# Mutating a nanobody against a Curtobacterium mRNA interferase

The surface we are looking at belongs to an mRNA interferase from Curtobacterium sp. Leaf261. The starting nanobody covered two helical stretches and their neighbouring strands and loops, a patch mixing small polar, hydrophobic and charged side chains. Every structure and binding outcome here was computed, and none was measured.

Here is the target: MVIRRGDVHWARLTQTDGLVKRRPVLVVQADRFNRSRIGSVLVVPLTSNTAAGEYPGNVFVPSSVSGLARDSVVTTPEVRSLQRHEVDERIAELPLSLVRDVDRGLRLVLGL

And here is the starting binder: EVQLVESGGGLVQPGGSLRLSCAASGVTSDDNAMGWFRQAPGKGREFVATHIRDDGKERTNYADSVKGRFTISRDNAGNSVYLQMNSLRAEDTAVYYCLFYDLSPSPGGKRKRYWGQGTQVTVSS

Folding the sequences together gives this model.
Amino acid sequence: MVIRRGDVHWARLTQTDGLVKRRPVLVVQADRFNRSRIGSVLVVPLTSNTAAGEYPGNVFVPSSVSGLARDSVVTTPEVRSLQRHEVDERIAELPLSLVRDVDRGLRLVLGL
Amino acid sequence: EVQLVESGGGLVQPGGSLRLSCAASGVTSDDNAMGWFRQAPGKGREFVATHIRDDGKERTNYADSVKGRFTISRDNAGNSVYLQMNSLRAEDTAVYYCLFYDLSPSPGGKRKRYWGQGTQVTVSS
Repeated sequence: MVIRRGDVHWARLTQTDGLVKRRPVLVVQADRFNRSRIGSVLVVPLTSNTAAGEYPGNVFVPSSVSGLARDSVVTTPEVRSLQRHEVDERIAELPLSLVRDVDRGLRLVLGL
Repeated sequence: EVQLVESGGGLVQPGGSLRLSCAASGVTSDDNAMGWFRQAPGKGREFVATHIRDDGKERTNYADSVKGRFTISRDNAGNSVYLQMNSLRAEDTAVYYCLFYDLSPSPGGKRKRYWGQGTQVTVSS
């Protein structure tokens, strides 16, 4: 399976209650690392709680461009490191314009 | 301001076909998504199909319920989108809305989503 920055994948995420749920995530790890032998992948989850789109740095993604059943929000503060085997099938490639919005949101929330 | 006008709806028997059209005016950017949502009585709007232009690339997405039966296409100028609906079923009965989503750079990060007035599709014996 090829993992690329800007792609949306299903992934197995451990929630705060310790349960593992299958959730959509956006790959934010640079492709130089994705092509390497590194065992981890940096991702940001998407939530169907669209009210989260009002938070600074978060990015609204309509279902028409994500390939998901519902509108969603990229929650940029929730950067996660997953093992490659926790990343499942690709859902869609996010349009570059929205990837740029995510880049700006990451810079904001990370202080870069 | 983007305005959208849908046409092509009507009454058709199960197994039949229809072609929907949506013309956009006021479009100022090549980077956008155009497509179709539908709303059956008593339900929310559901995604049907989209044609995305972004950074010189084009792609299409379809809802699982319509894959293989519906085909979205777009004219060369990119101001009109079409939905060819084949093998129609009773559950396809809905008002079909054209959508325009602007992908151009937006100050403050807010992007506008525009809807048409809707066109009725009825699949009935």

Numbering runs sequentially along each chain, without an antibody scheme. The binder's framework and CDR2 lay against target S64 and V65, CDR2 also reached target E93 and P95 through S97, and CDR3 spanned the surface from target F60 to D101. Each mutant was built on, and compared with, the best design so far, which I'll call the incumbent.

## L103F and S104V

The L103F, S104V mutant was predicted to lose a great deal of affinity. In CDR3, L103 had nestled against target P95, S97 and L98, with a backbone hydrogen bond to S97, while binder S104 had no lasting contact. The mutant could not be placed reliably. Perhaps phenylalanine was too bulky, but the two mutations cannot be separated.

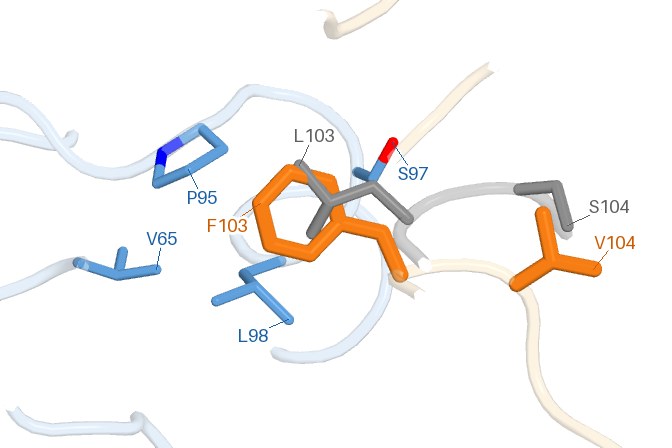
L103F and S104V near target V65, P95, S97 and L98, with old side chains gray, new ones orange and target residues blue. Each close-up shows one of several predicted models, with close polar atoms joined by dashes; only those that persist from model to model count as bonds in the text.

## L103T and R113W

Following L103T and R113W, both in CDR3, the binder was expected to bind far more weakly. Threonine offered less hydrophobic surface than leucine, and tryptophan replaced an arginine that had touched target F60 and paired with D71. No dependable pose emerged, and either change could have been responsible.

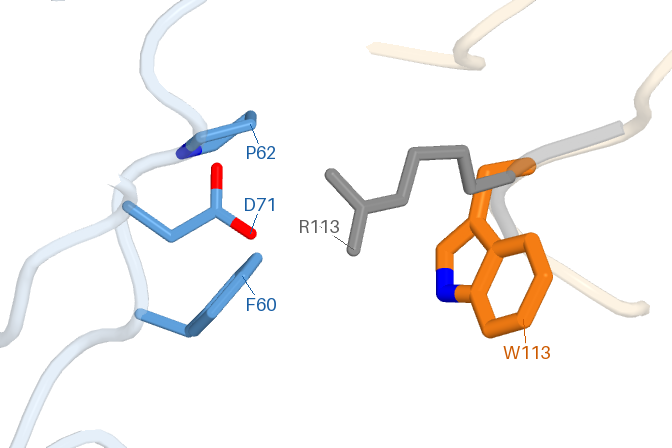
R113W, laid onto the earlier pose, with target F60, P62 and D71.

## D55W and Y101L

Under D55W and Y101L, predicted binding was far worse. D55 in CDR2 had rested on target L96, and Y101 in CDR3 on target P62. With a small acid turned into a large ring, and a ring into a branched chain, the model found no convincing complex.

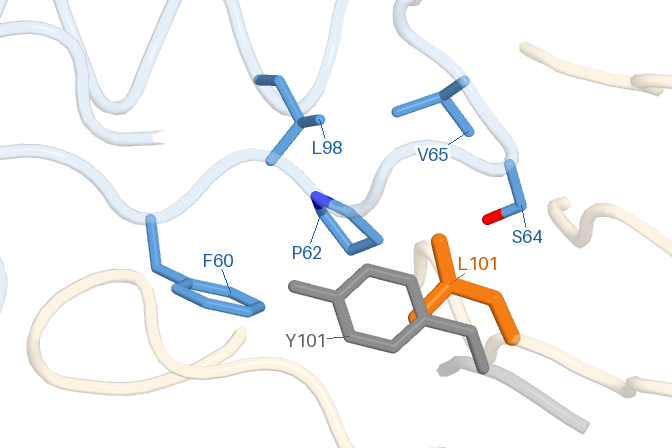
Y101L with target F60, P62, S64, V65 and L98.

## P105K and R113S

The P105K, R113S mutant gained greatly in predicted affinity and became the incumbent. Neither new CDR3 side chain held a steady target contact. Serine gave up the arginine's contacts with target F60 and D71, and binder L103 lost its hold on target S97 and L98. Meanwhile, in the framework, F47 reached target G67 and N61 hydrogen-bonded to the target's V65 backbone.

Removing a proline may have let the loop resettle, though neither mutation was tested alone. The salt bridge to D71, at least, appeared dispensable.

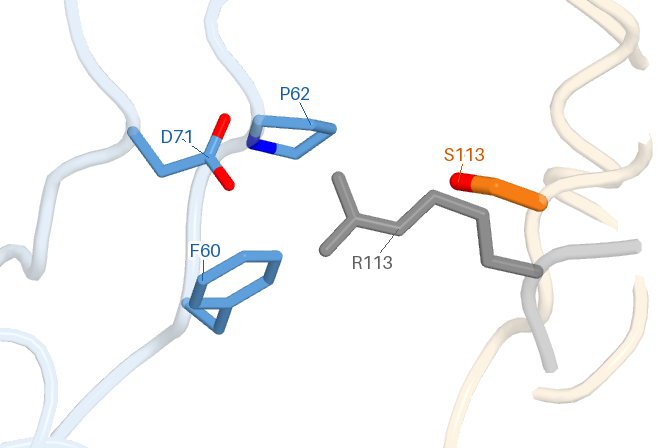
R113S with target F60, P62 and D71.

## R111Y

Following R111Y, modelled binding was much weaker. This CDR3 arginine had lain against target L98 and formed a salt bridge with D101. Tyrosine touched both, plus target S97, and hydrogen-bonded to D101 and the S97 backbone. So it made varied contacts and still fared worse, which suggests that the positive charge mattered.

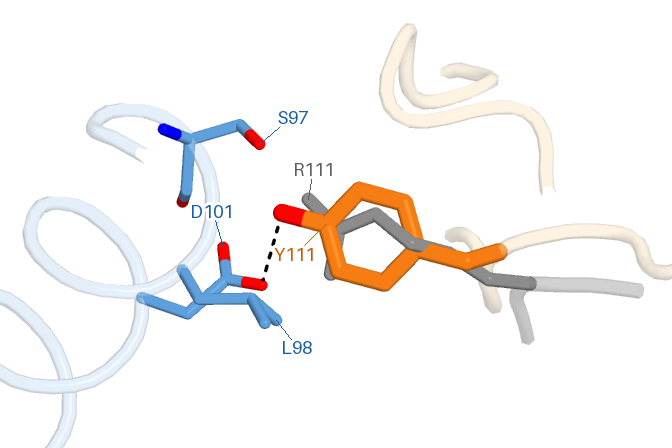
R111Y with target S97, L98 and D101.

## D54Y

Under D54Y, predicted binding was far better, and this mutant became the incumbent. The CDR2 aspartate had touched target P95 and L96, hydrogen-bonding to S97 and to the backbone of L96 and S97. Tyrosine instead lay against target P95 and E93 and hydrogen-bonded to E93.

Now look at the neighbours. Binder D55 gave up a salt bridge with target R100 and took over the bond to the L96 backbone, while binder R59 gained bonds to the target backbone at V65 and E93. The benefit probably came from both the ring and this reorganization.

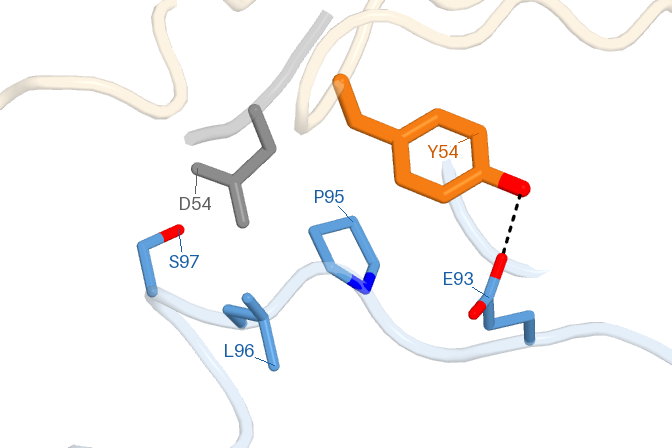
D54Y with target E93, P95, L96 and S97.

## D55L

The D55L mutant was computed to lose much of its affinity, and it had no trustworthy pose. Leucine might seem a natural partner for target L96, but its side chain could not accept the backbone hydrogen bond that aspartate had made there.

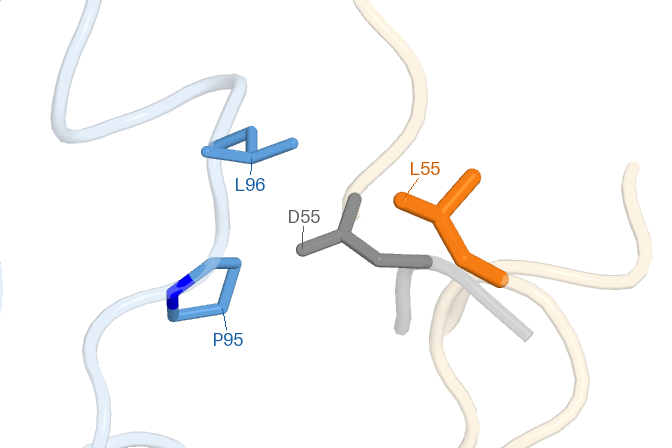
D55L, laid onto the earlier pose, with target P95 and L96.

## Y54E and D55E

Following Y54E and D55E, the binder was predicted to bind more weakly. E54 recovered the original aspartate's bonds to target L96 and S97, and E55 left L96 to pair with target R100. Gone were the tyrosine's contacts with target E93, binder K57's salt bridge to E93 and binder R59's backbone bonds, although R59 now paired with E93. CDR2 had returned to something like its earlier, less favored arrangement.

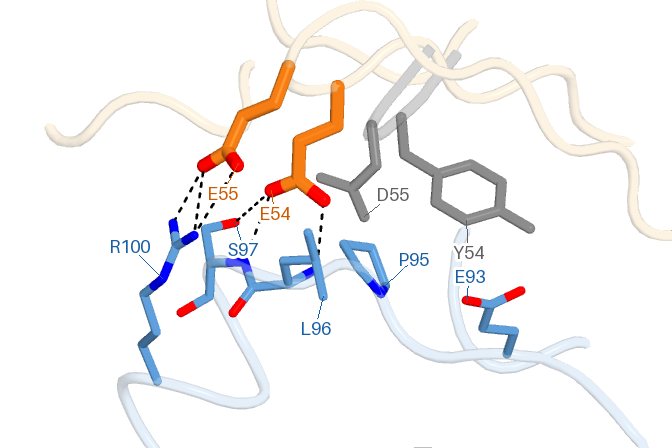
Y54E and D55E with target E93, P95, L96, S97 and R100.

## Y101A

Under Y101A, computed binding was far worse. The tyrosine had by now covered both target P62 and V65, and alanine reached only P62. The pose shifted, with binder T50 leaving target S64 and binder Y54 leaving target E93. I infer that the ring had helped seat the whole nanobody.

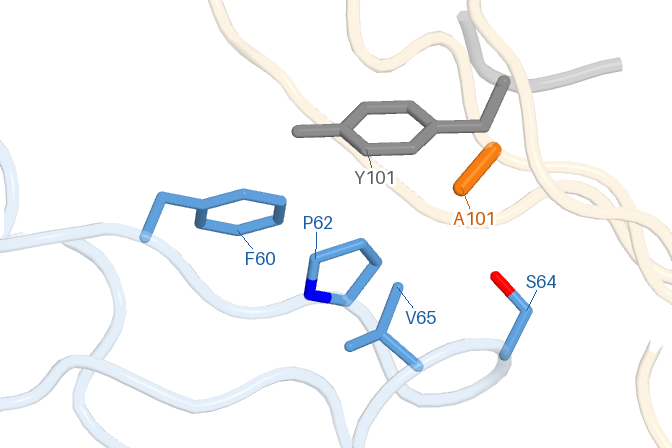
Y101A with target F60, P62, S64 and V65.

## D55E

The D55E mutant was expected to lose affinity heavily, and no reliable complex formed. The charge was unchanged, so the extra methylene presumably spoiled the fit to the target's L96 backbone. The loss had been milder alongside Y54E, perhaps because E54 supplied that bond.

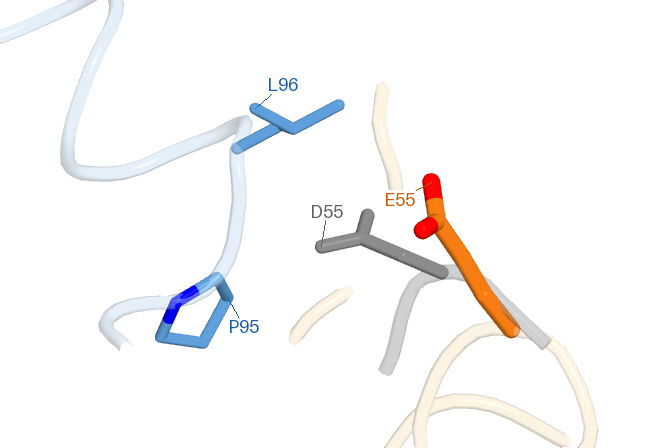
D55E with target P95 and L96.

## Y101I

Following Y101I, predicted binding was far weaker, with no settled pose. Isoleucine was hydrophobic but shorter and branched, and probably could not span target P62 and V65 as the flat ring had.

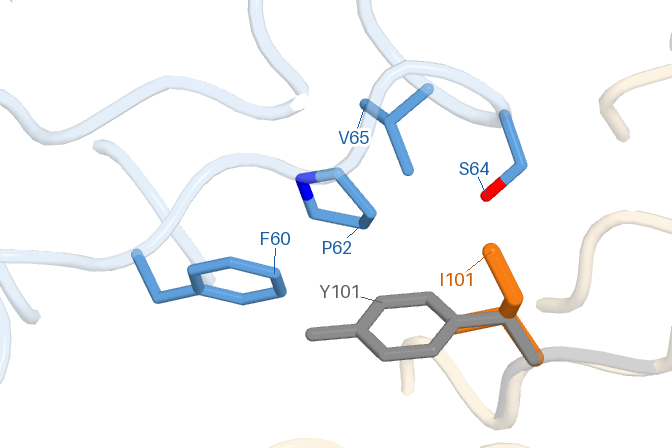
Y101I, laid onto the earlier pose, with target F60, P62, S64 and V65.

## D55M

Under D55M, modelled binding was much worse, and the binder's position was uncertain. Methionine's flexibility apparently could not make up for losing the carboxylate that had bonded to target L96.

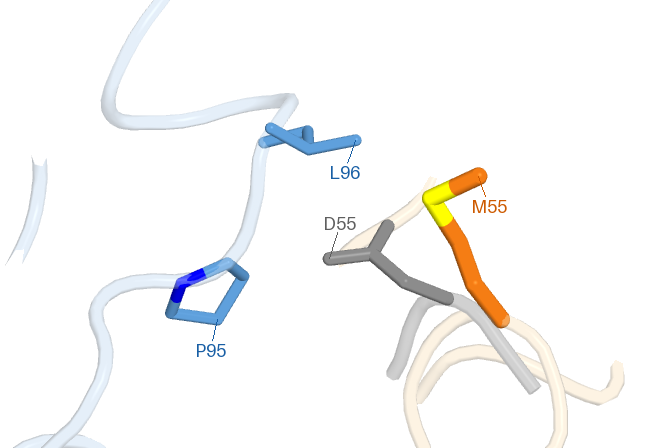
D55M, laid onto the earlier pose, with target P95 and L96.

## D55E and Y101A

The D55E, Y101A mutant showed a large predicted loss of affinity, as each mutation had alone. The binder adopted a different pose. Its A101 touched target P62 but not V65, and its E55 left target L96 to sit near the like charge of target D101.

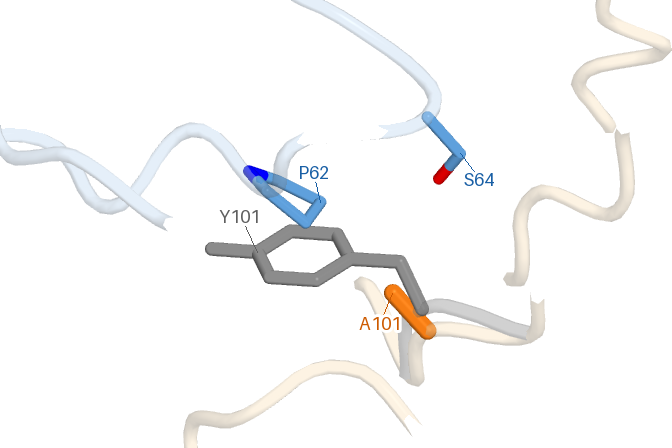
Y101A, with the old binder laid onto the new pose, beside target P62 and S64.

## Y54D and D55G

Following Y54D and D55G, the binder was expected to bind far more weakly. Aspartate regained its bonds to target S97 and the L96 backbone but made no contact with E93, and glycine held nothing steadily. Binder R59 also lost its bond to the target's V65 backbone. Since this undid an earlier gain, I cannot say how much glycine itself cost.

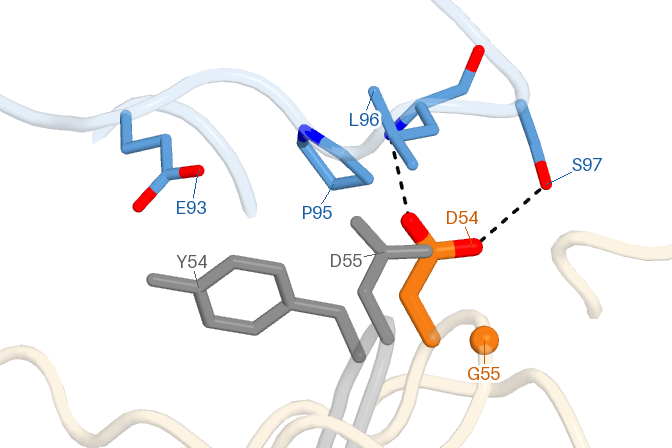
Y54D and D55G with target E93, P95, L96 and S97.

## L103P

Under L103P, predicted binding was far worse, and no credible pose was found. In the incumbent, leucine touched target P95 and again reached L98, with a backbone bond to S97. Proline has no amide hydrogen and restricts the backbone, so it may have disturbed both the loop and its packing.

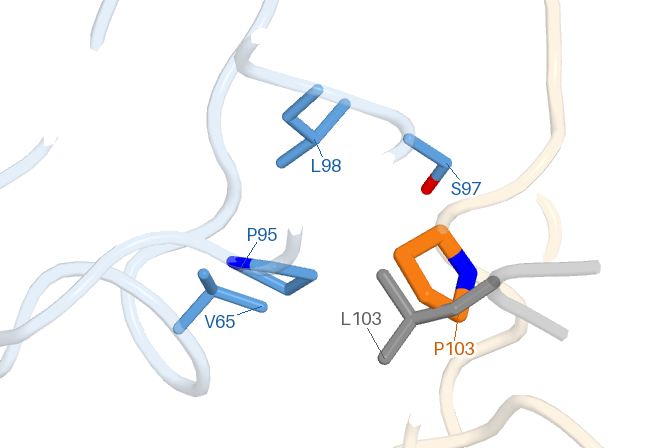
L103P with target V65, P95, S97 and L98.

## G108D

The G108D mutant gained predicted affinity and became the incumbent. Neither glycine nor aspartate at this CDR3 position touched the target steadily, so contacts do not explain the result. Aspartate might have steadied a loop rich in basic residues, but that is a guess.

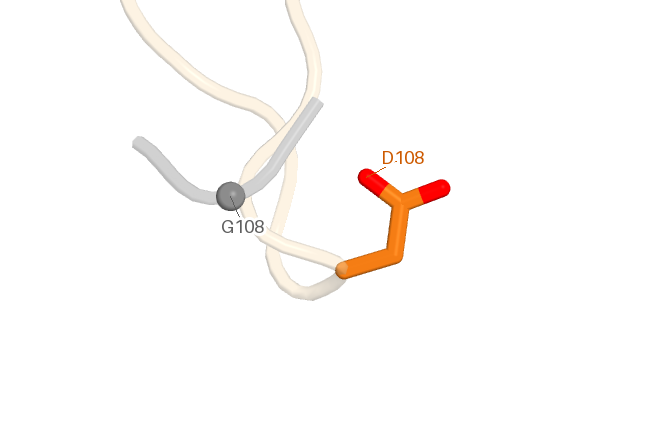
G108D, with the old binder laid onto the new pose and no target residue close enough to draw.

## I52Q

Following I52Q, computed binding was much weaker. The CDR2 isoleucine had rested against target V65, whereas glutamine hydrogen-bonded to the backbone of S64 and V65. Binder Y54 lost target E93, and binder R59 lost its bond to V65. The new polar bonds seemed a poor trade for hydrophobic contact and an undisturbed CDR2.

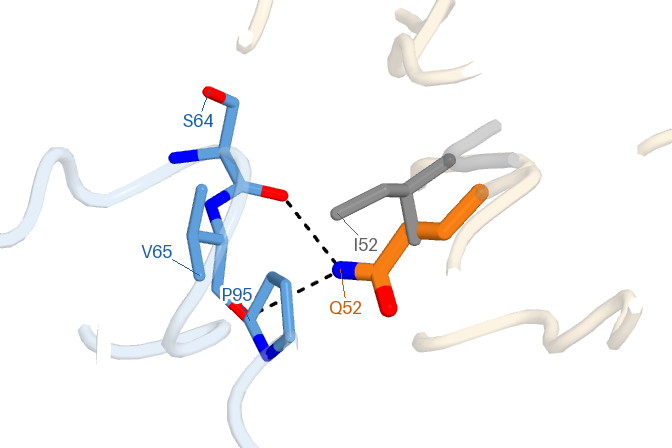
I52Q with target S64, V65 and P95.

## Y54L

Under Y54L, predicted binding was far worse, and the model could not place the binder with confidence. Leucine lacked both the ring that had lain on target P95 and the hydroxyl suited to bonding with E93. Hydrophobicity alone was apparently not enough.

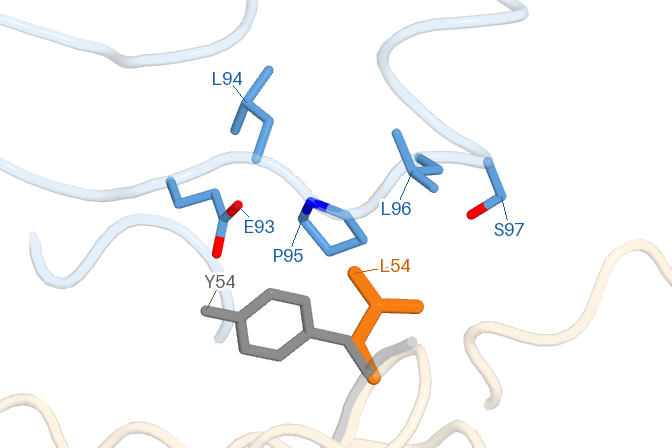
Y54L, laid onto the earlier pose, with target E93 through S97.

## What this target wants

The best design carried D54Y, P105K, G108D and R113S. It was predicted to bind far better than the start, through a confidently modelled interface.

Its sequence was: EVQLVESGGGLVQPGGSLRLSCAASGVTSDDNAMGWFRQAPGKGREFVATHIRYDGKERTNYADSVKGRFTISRDNAGNSVYLQMNSLRAEDTAVYYCLFYDLSKSPDGKRKSYWGQGTQVTVSS

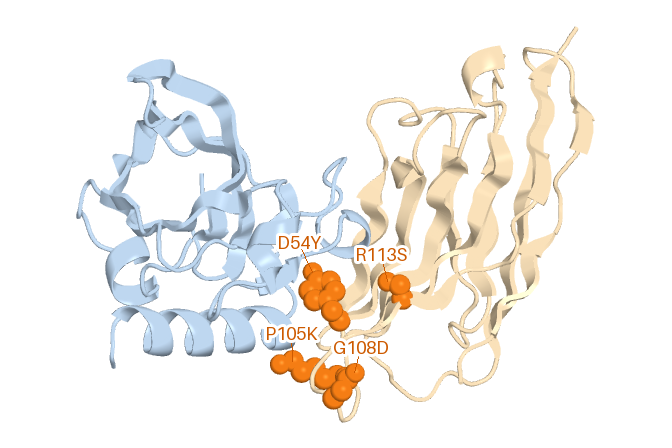
The final complex, with the target pale blue, the binder pale orange and the side chains that differ from the start as orange spheres.

In CDR2, the predictions favored hydrophobic I52 against target V65, tyrosine at 54 against target E93 and P95, and short, acidic D55 at the target's L96 backbone. Binder K57 and R59 also engaged E93, and framework F37 and F47 lay along target S63, S64 and G67, though none of these was mutated.

In CDR3, they favored the Y101 ring across target P62 and V65, leucine at 103 beside target P95, and positive R111 at target D101. Binder K105 also paired with D101 in the final model, despite lying near target R104. D108 and S113 were carried along without steady target contacts.

The predictions argued against glutamine at binder position 52, leucine at 54, longer or hydrophobic side chains at 55, smaller aliphatic ones at 101, proline at 103 and trading the charge at 111 for tyrosine. On this surface, a new hydrogen bond was a poor guide on its own, and it paid to ask what the neighbouring residues lost.